# Reading a minibinder interface, swap by swap

The target was a sensory transduction regulator from Schleiferiaceae.

Target sequence: MKNLNVIVLIFWVHLSFSARLNAQDPKLESQFKQIGIDYSYDQNGNRYKFIFDVGDGRTQLVLMNANTYDVAGTKIREIYSVAANTQNRTDYSQRTLFNLLEKNFNYKIGGWQMHGGEPPYQLQFAIRIPAYVDDDYLLELLIQAAREADQIEKELTGEDEF

Starting minibinder: MRRTRTLPDMEVTVRKSPKGVAYARIRFKNGSSGSSKDSRRSYFFKLLGPNGDYDEEDAARLRESLPRAYEAALELLAEV

Folding the sequences together gives this model.
């Protein structure tokens, strides 16, 4: 206890926090390489990017935050993929949003969310997991995010923008 | 365990995990001048689930879209 003081603790927390926010995760990258998942790291967003082929000449971007957050002592990491964005939250019909909420009931993990405090507001399929999961589970979740987001993008826009 | 087969226009890799799950990974050849960004696309099809159960739905997607890759994947699956 005597070797900690408020100034030293605040500095240590800042240094640790900064390193976690803007650093590549060697453990995740080792896992991606062992599975054979192609990835890139976005330093500005502090996140991993995966481009998946989903058939019919279509592709889908999946994102995985490098940072984590604590929930009851468990480190949590978010995976997500964008299907659409809008300038106004009301641009999507209530029927569309209701259908996405209904789909959420049927997923065993993950679900649809609208992200953003400012335009553009994004419709995302998101999965929140413990920070490290086994190889098979990780790959399954990344593919699910790609396929779900691509299907909804196709249904709403008919495009392959994301 | 991992095995790769090179076809004229793609590579097919099958990996079986220690838990018995197996995926086929497809990598298209994009020529020598192709973009490294686009050539880093991941294309996966599940062949076996955690209990070694054959994943008929995903295997059918591979067969329908890439029949030569499907045949190679089955041969590789038998080797891993």
């Amino acid at each position: 206890m005597k070797n900690l003081n408020v100034i030293v603790l605040i500095f240590w927390v800042h240094l640790s926090f900064s390193a976690r926010l803007n650093a590549q995760d060697p453990k995740l990258e080792s896992q991606f390489k062992q599975i054979g998942i192609d990835y890139s790291y976005d330093q500005n967003g502090n996140r991993y990017k995966f481009i998946f082929d989903v058939g019919d000449g279509r592709t889908q971007l999946v994102l995985m935050n490098a940072n984590t957050y604590d929930v009851a002592g468990t480190k949590i990491r978010e995976i997500y993929s964008v299907a659409a964005n809008t300038q106004n939250r009301t641009d999507y019909s209530q029927r569309t949003l209701f259908n996405l909420l209904e789909k959420n009931f049927n997923y065993k993990i993950g679900g649809w969310q609208m992200h953003g405090g400012e335009p553009p507001y994004q419709l995302q399929f998101a999965i929140r997991i413990p920070a490290y999961v086994d190889d098979d589970y990780l790959l399954e979740l990344l593919i699910q995010a790609a396929r779900e987001a691509d299907q909804i993008e196709k249904e709403l826009t008919g495009e392959d923008e994301f | 365990m991992r095995r790769t087969r090179t076809l004229p226009d793609m590579e097919v890799t099958v990996r079986k995990s220690p838990k018995g799950v197996a995926y086929a990974r497809i990598r298209f050849k994009n020529g020598s001048s192709g973009s490294s960004k686009d050539s880093r696309r991941s294309y996966f099809f599940k062949l076996l689930g955690p209990n070694g159960d054959y994943d008929e739905e995903d295997a059918a997607r591979l067969r329908e879209s890439l029949p030569r890759a499907y045949e190679a994947a089955l041969e590789l699956l038998a080797e891993v």

All structures and binding effects here were computed, and none is an experimental finding.

## 1. Arg15Val + Tyr43Phe

The binder's Arg15, on strand 2, formed a salt bridge with target Asp135, and Tyr43, on strand 4, rested against target Asp53. The predicted verdict on this pair: probably a far worse binder. No reliable pose emerged, so the cost of losing the charge could not be separated from that of losing the hydroxyl.

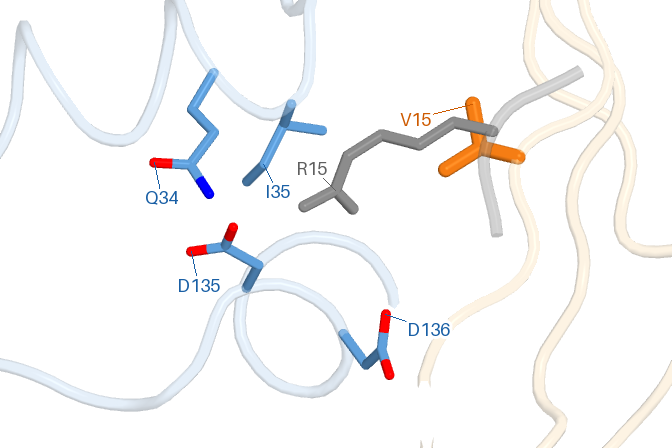
Arg15Val beside target Gln34, Ile35, Asp135 and Asp136, with the old side chain gray, the new one orange and target residues blue. The close-ups each come from a single predicted structure, whose polar contacts are dashed; only those that persist from model to model count as bonds in the text.

## 2. Arg15Tyr

This swap changed only the arginine paired with target Asp135. Its predicted effect on binding, judged against the template (the best design so far), was a large reduction. Tyrosine merely grazed target Gln34, and binder Phe44 lost a backbone hydrogen bond to target Arg147. A neutral ring probably could not replace a long cation beside this acidic patch.

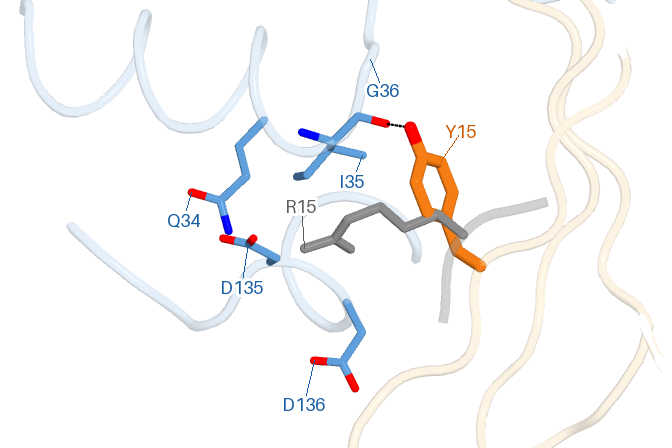
Arg15Tyr near target Gln34, Asp135 and Asp136.

## 3. Phe44Leu + Lys46Arg

On binder strand 4, Phe44 nestled among target Ile37, Phe52, Leu139 and Ile143, while Lys46 paired with target Glu140. Once both swaps were introduced, the design became a much weaker binder in the model. Arg46 kept the salt bridge, but Leu44 reached only Phe52 and Ile143 and lost the backbone bond to target Arg147. An underfilled hydrophobic patch was a plausible cause, though neither swap was tested alone.

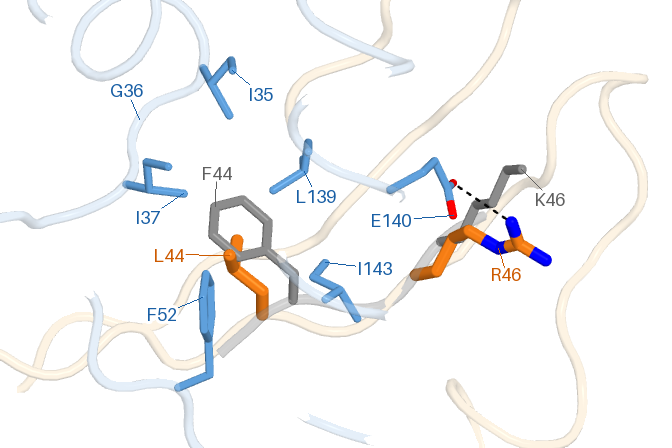
Phe44Leu + Lys46Arg with target Ile37, Phe52, Leu139, Glu140 and Ile143.

## 4. Arg41His + Tyr43Lys

Arg41, in a binder loop, lay against target Ile51 and formed a salt bridge with Asp53, which binder Tyr43 also touched. The predictions said this variant may well bind far less tightly than the template. His41 contacted target Ile51, Asp53 and Thr59, and Lys43 took over the salt bridge. Moving the charge perhaps failed to repay the loss of the tyrosine ring.

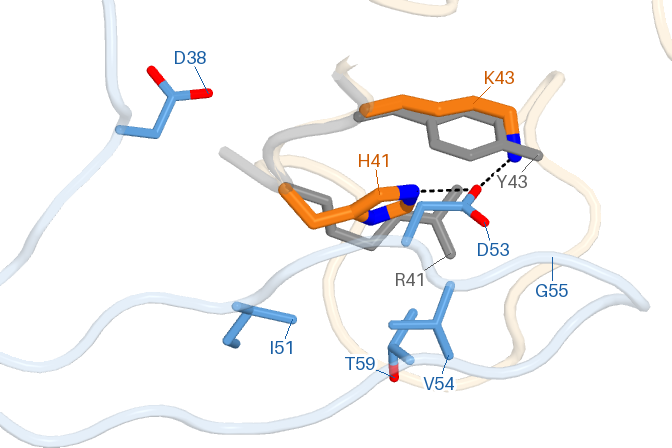
Arg41His + Tyr43Lys around target Ile51, Asp53 and Thr59.

## 5. Arg27Lys + Asp58Glu

Binder Arg27, on strand 3, paired with target Asp38, and Asp58, on helix 1, paired with target Arg147. The model suggested that these swaps left affinity higher than before, and the design became the template. Both salt bridges persisted. Altered reach may have suited one or both, but the contacts did not explain the gain.

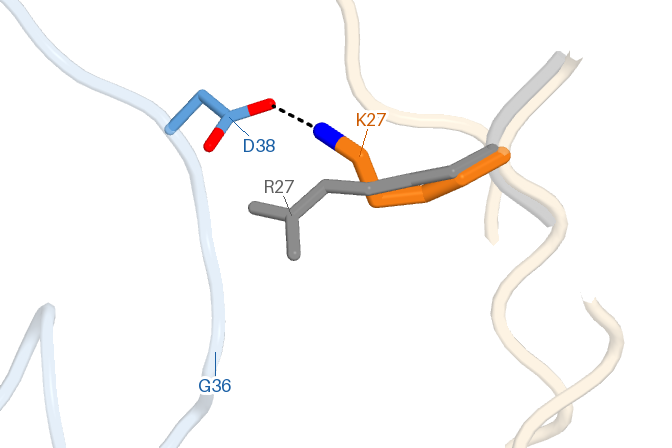
Arg27Lys beside target Gly36 and Asp38.

## 6. Arg15Met + Ser42Trp

In the new template, Arg15 paired with target Asp136. Ser42, on strand 4, made backbone hydrogen bonds with target Ile51 and Asp53, touched Phe52 and bonded to the backbone of Asp38. The variant was predicted to bind far worse. It had no dependable pose; lost charge, crowding of the paired strands, or both could have been responsible.

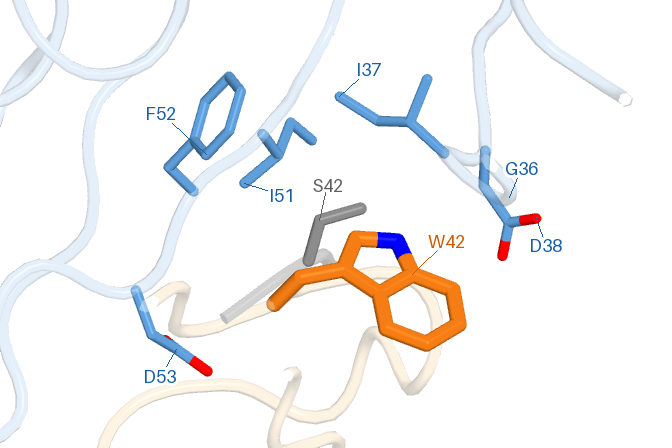
Ser42Trp among target Asp38, Ile51, Phe52 and Asp53.

## 7. Arg15Ser + Ser42Lys

These swaps again replaced the binder's partner for target Asp136 and the serine lying along the target's strand. The computed verdict: probably a far worse binder. Again the model could not place the binder with confidence. A positive charge at 42 apparently offered no rescue, despite the nearby aspartates.

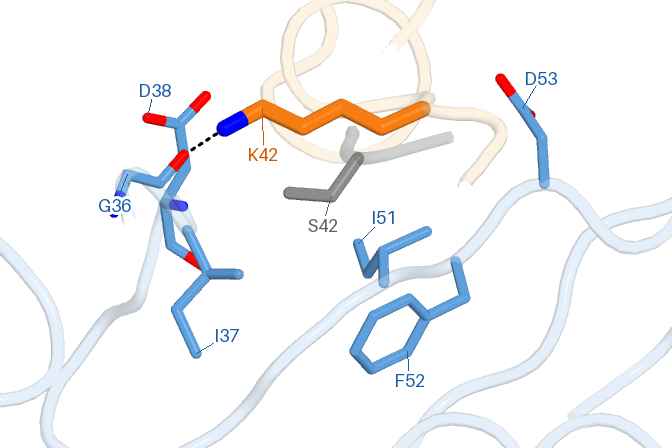
Ser42Lys near target Asp38, Ile51, Phe52 and Asp53.

## 8. Arg2Glu + Tyr23Leu

Arg2, on binder strand 1, hydrogen-bonded to the backbone of target Gln34, while Tyr23, on strand 3, covered target Leu139 and Ile143. The predicted effect on binding was a steep drop, with no trustworthy pose. Glutamate cannot donate that hydrogen bond, and leucine offers less surface than tyrosine, so either might have contributed.

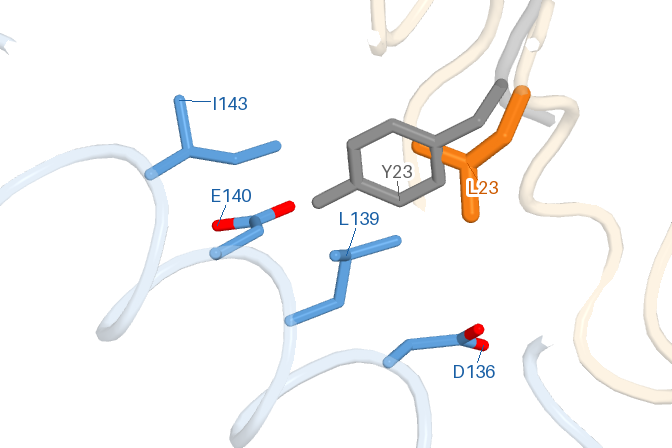
Tyr23Leu facing target Leu139, Glu140 and Ile143.

## 9. Tyr23Trp + Arg25Lys

Tyr23 lay on the target helix bearing Leu139 and Ile143, and its strand neighbor Arg25 touched target Gly36 and bonded to its backbone. With these swaps in place, the design became a tighter binder in the model and was adopted as the template, retaining Lys27 and Glu58. Trp23 extended the packing to target Glu140, while Lys25 kept the backbone bond and added a salt bridge to target Asp38. The broader ring and the new charge pair were both plausible contributors.

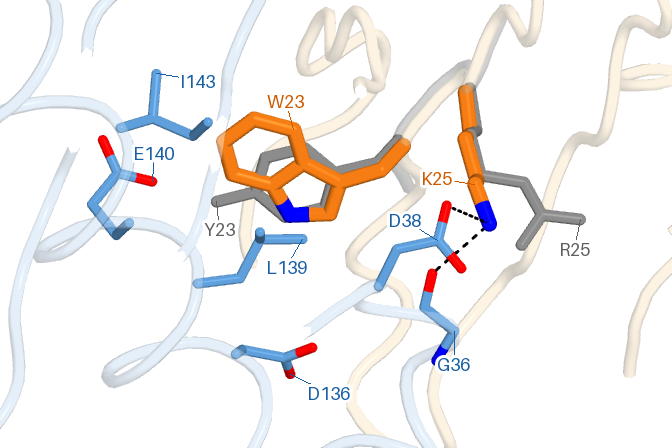
Tyr23Trp + Arg25Lys with target Gly36, Asp38, Leu139, Glu140 and Ile143.

## 10. Tyr43Leu

Binder Tyr43 now stretched across target Asp53, Val54 and Gly55, hydrogen-bonding to the Gly55 backbone. Taken alone, the leucine variant was expected to bind less tightly than the template. Leu43 touched only Asp53, suggesting that this stretch of target strand rewarded tyrosine's reach and polar tip.

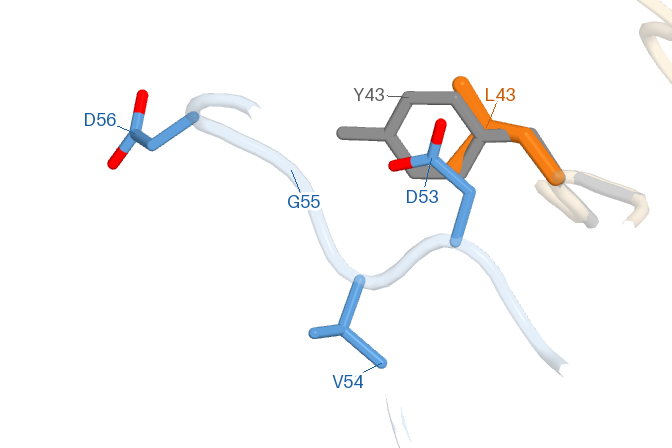
Tyr43Leu along target Asp53, Val54 and Gly55.

## 11. Phe28Asp + Arg61Met

Phe28, on binder strand 3, only brushed target Asp53, and Arg61, on helix 1, sat near the similarly charged target Arg147. The model suggested that affinity stayed about where it was, and the template was kept. Asp28 made no lasting contact, and Met61 just skimmed Arg147. Both positions were probably peripheral, although opposing effects could have cancelled.

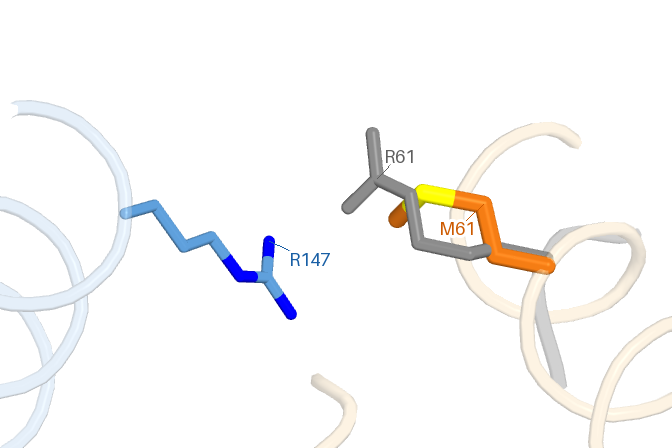
Arg61Met next to target Arg147.

## 12. Arg15Met + Lys27Gln

Binder Arg15 now bonded to the backbone of target Gln34, leaned on Ile35 and paired with Asp135, while Lys27 paired with target Asp38. The variant probably bound worse, according to the model. Met15 scarcely reached Ile35, and Gln27 held Asp38 by a neutral hydrogen bond. Giving up positive charge opposite these aspartates was the likely cost.

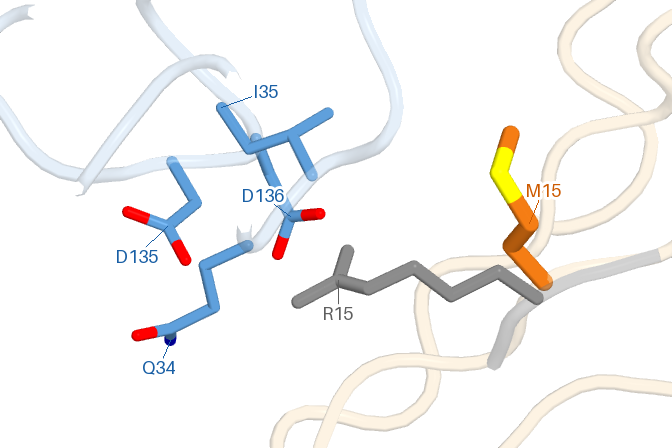
Arg15Met near target Gln34, Ile35 and Asp135.

## 13. Arg41Thr + Phe44His

Binder Arg41 touched target Ile51 and Thr59 and paired with Asp53, while Phe44 occupied the hydrophobic patch around target Phe52. The prediction: probably a neutral change, leaving the template in place. Thr41 kept Ile51 and hydrogen-bonded to Asp53. His44 lost target Ile37 but retained Phe52, Leu139, Ile143 and the backbone bond to Arg147. A flat ring may have sufficed at 44, unless a gain at 41 masked a loss.

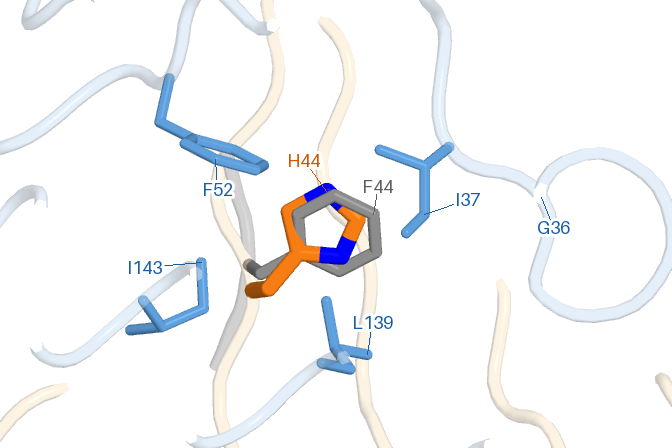
Phe44His among target Ile37, Phe52, Leu139 and Ile143.

## 14. Ser42Phe

Binder Ser42 hydrogen-bonded to target Asp38 and paired, backbone to backbone, with Ile51 and Asp53. The computed effect of this swap on binding was a large reduction. Phe42 pressed against target Asp38 and Phe52, but of those hydrogen bonds only the one to Asp53 survived, and both flanking binder residues lost contacts. Bulk probably disturbed the strand pairing, which would also fit designs 6 and 7.

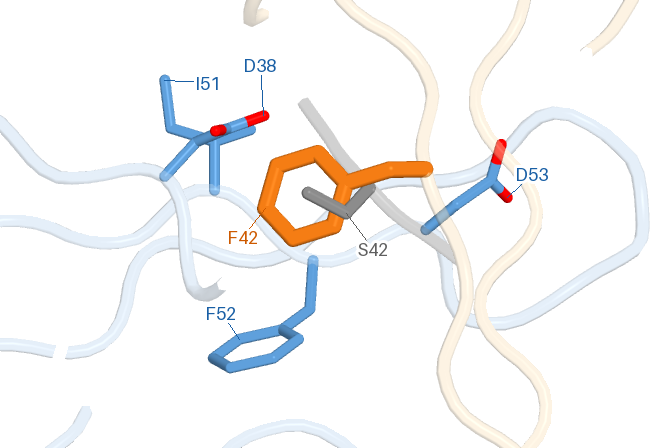
Ser42Phe against target Asp38, Ile51, Phe52 and Asp53.

## 15. Arg41Ala + Gly49Asp

Binder Arg41 contacted target Ile51, Asp53 and Thr59, whereas Gly49, on strand 4, had no consistent partner. With both swaps introduced, the design was predicted to be neither tighter nor weaker, and the template stood. Ala41 sat against Ile51 and Asp53, and Asp49 stayed clear of the target. The salt bridge at 41 seemed dispensable.

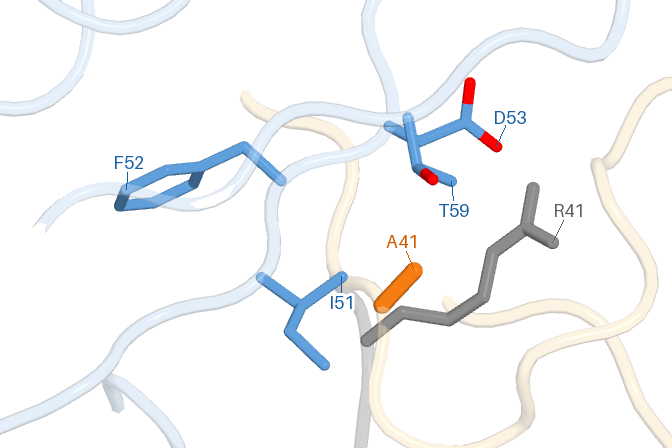
Arg41Ala beside target Ile51, Asp53 and Thr59.

## 16. Arg41Ala

Here the same loop arginine, the partner of target Asp53, was replaced while Gly49 was kept. Taken alone, this variant was predicted to bind more tightly, and it became the template. Ala41 again touched target Ile51 and Asp53, while binder Tyr43 lost its bond to Gly55, so the contacts gave no clear explanation. A compact side chain may have settled more easily here. By comparison, Gly49Asp appeared to have offset the gain in design 15.

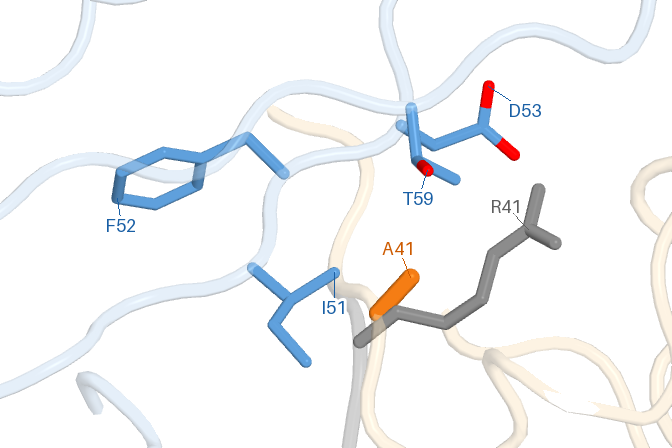
Arg41Ala with target Ile51, Phe52, Asp53 and Thr59.

## The resulting binder

Design 16 was the best overall, carrying Tyr23Trp + Arg25Lys + Arg27Lys + Arg41Ala + Asp58Glu. It had a confidently modelled interface and was predicted to bind far better than the starting design.

Final sequence: MRRTRTLPDMEVTVRKSPKGVAWAKIKFKNGSSGSSKDSRASYFFKLLGPNGDYDEEEAARLRESLPRAYEAALELLAEV

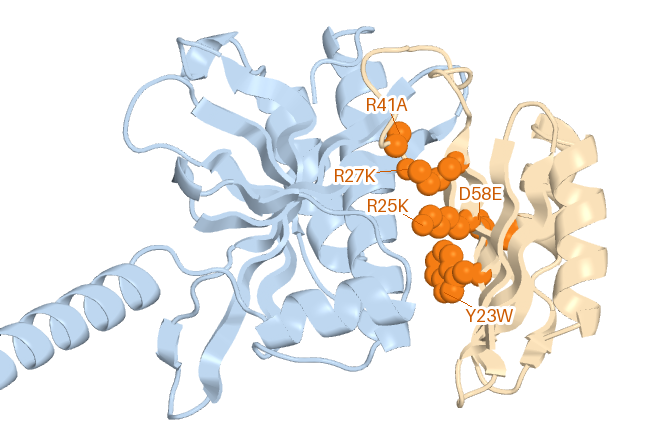
The final complex, with the target pale blue, the binder pale orange and side chains differing from the start as orange spheres.

## What this target wants

The predictions favored positive binder side chains opposite the target's acids: Arg15 near Asp135 and Asp136, Lys25 and Lys27 at Asp38, and Lys46 at Glu140. Binder Glu58 complemented target Arg147.

They also favored rings, with binder Trp23 over target Leu139 and Ile143, Phe44 against those residues and Phe52, and Tyr43 along target Asp53 to Gly55. Where the strands paired, small side chains did best: serine at binder position 42 and alanine at 41.

The changes to avoid, on these predictions, were removing Arg15, enlarging Ser42, and putting leucine in place of the rings, though at 23 and 44 that evidence came only from paired swaps.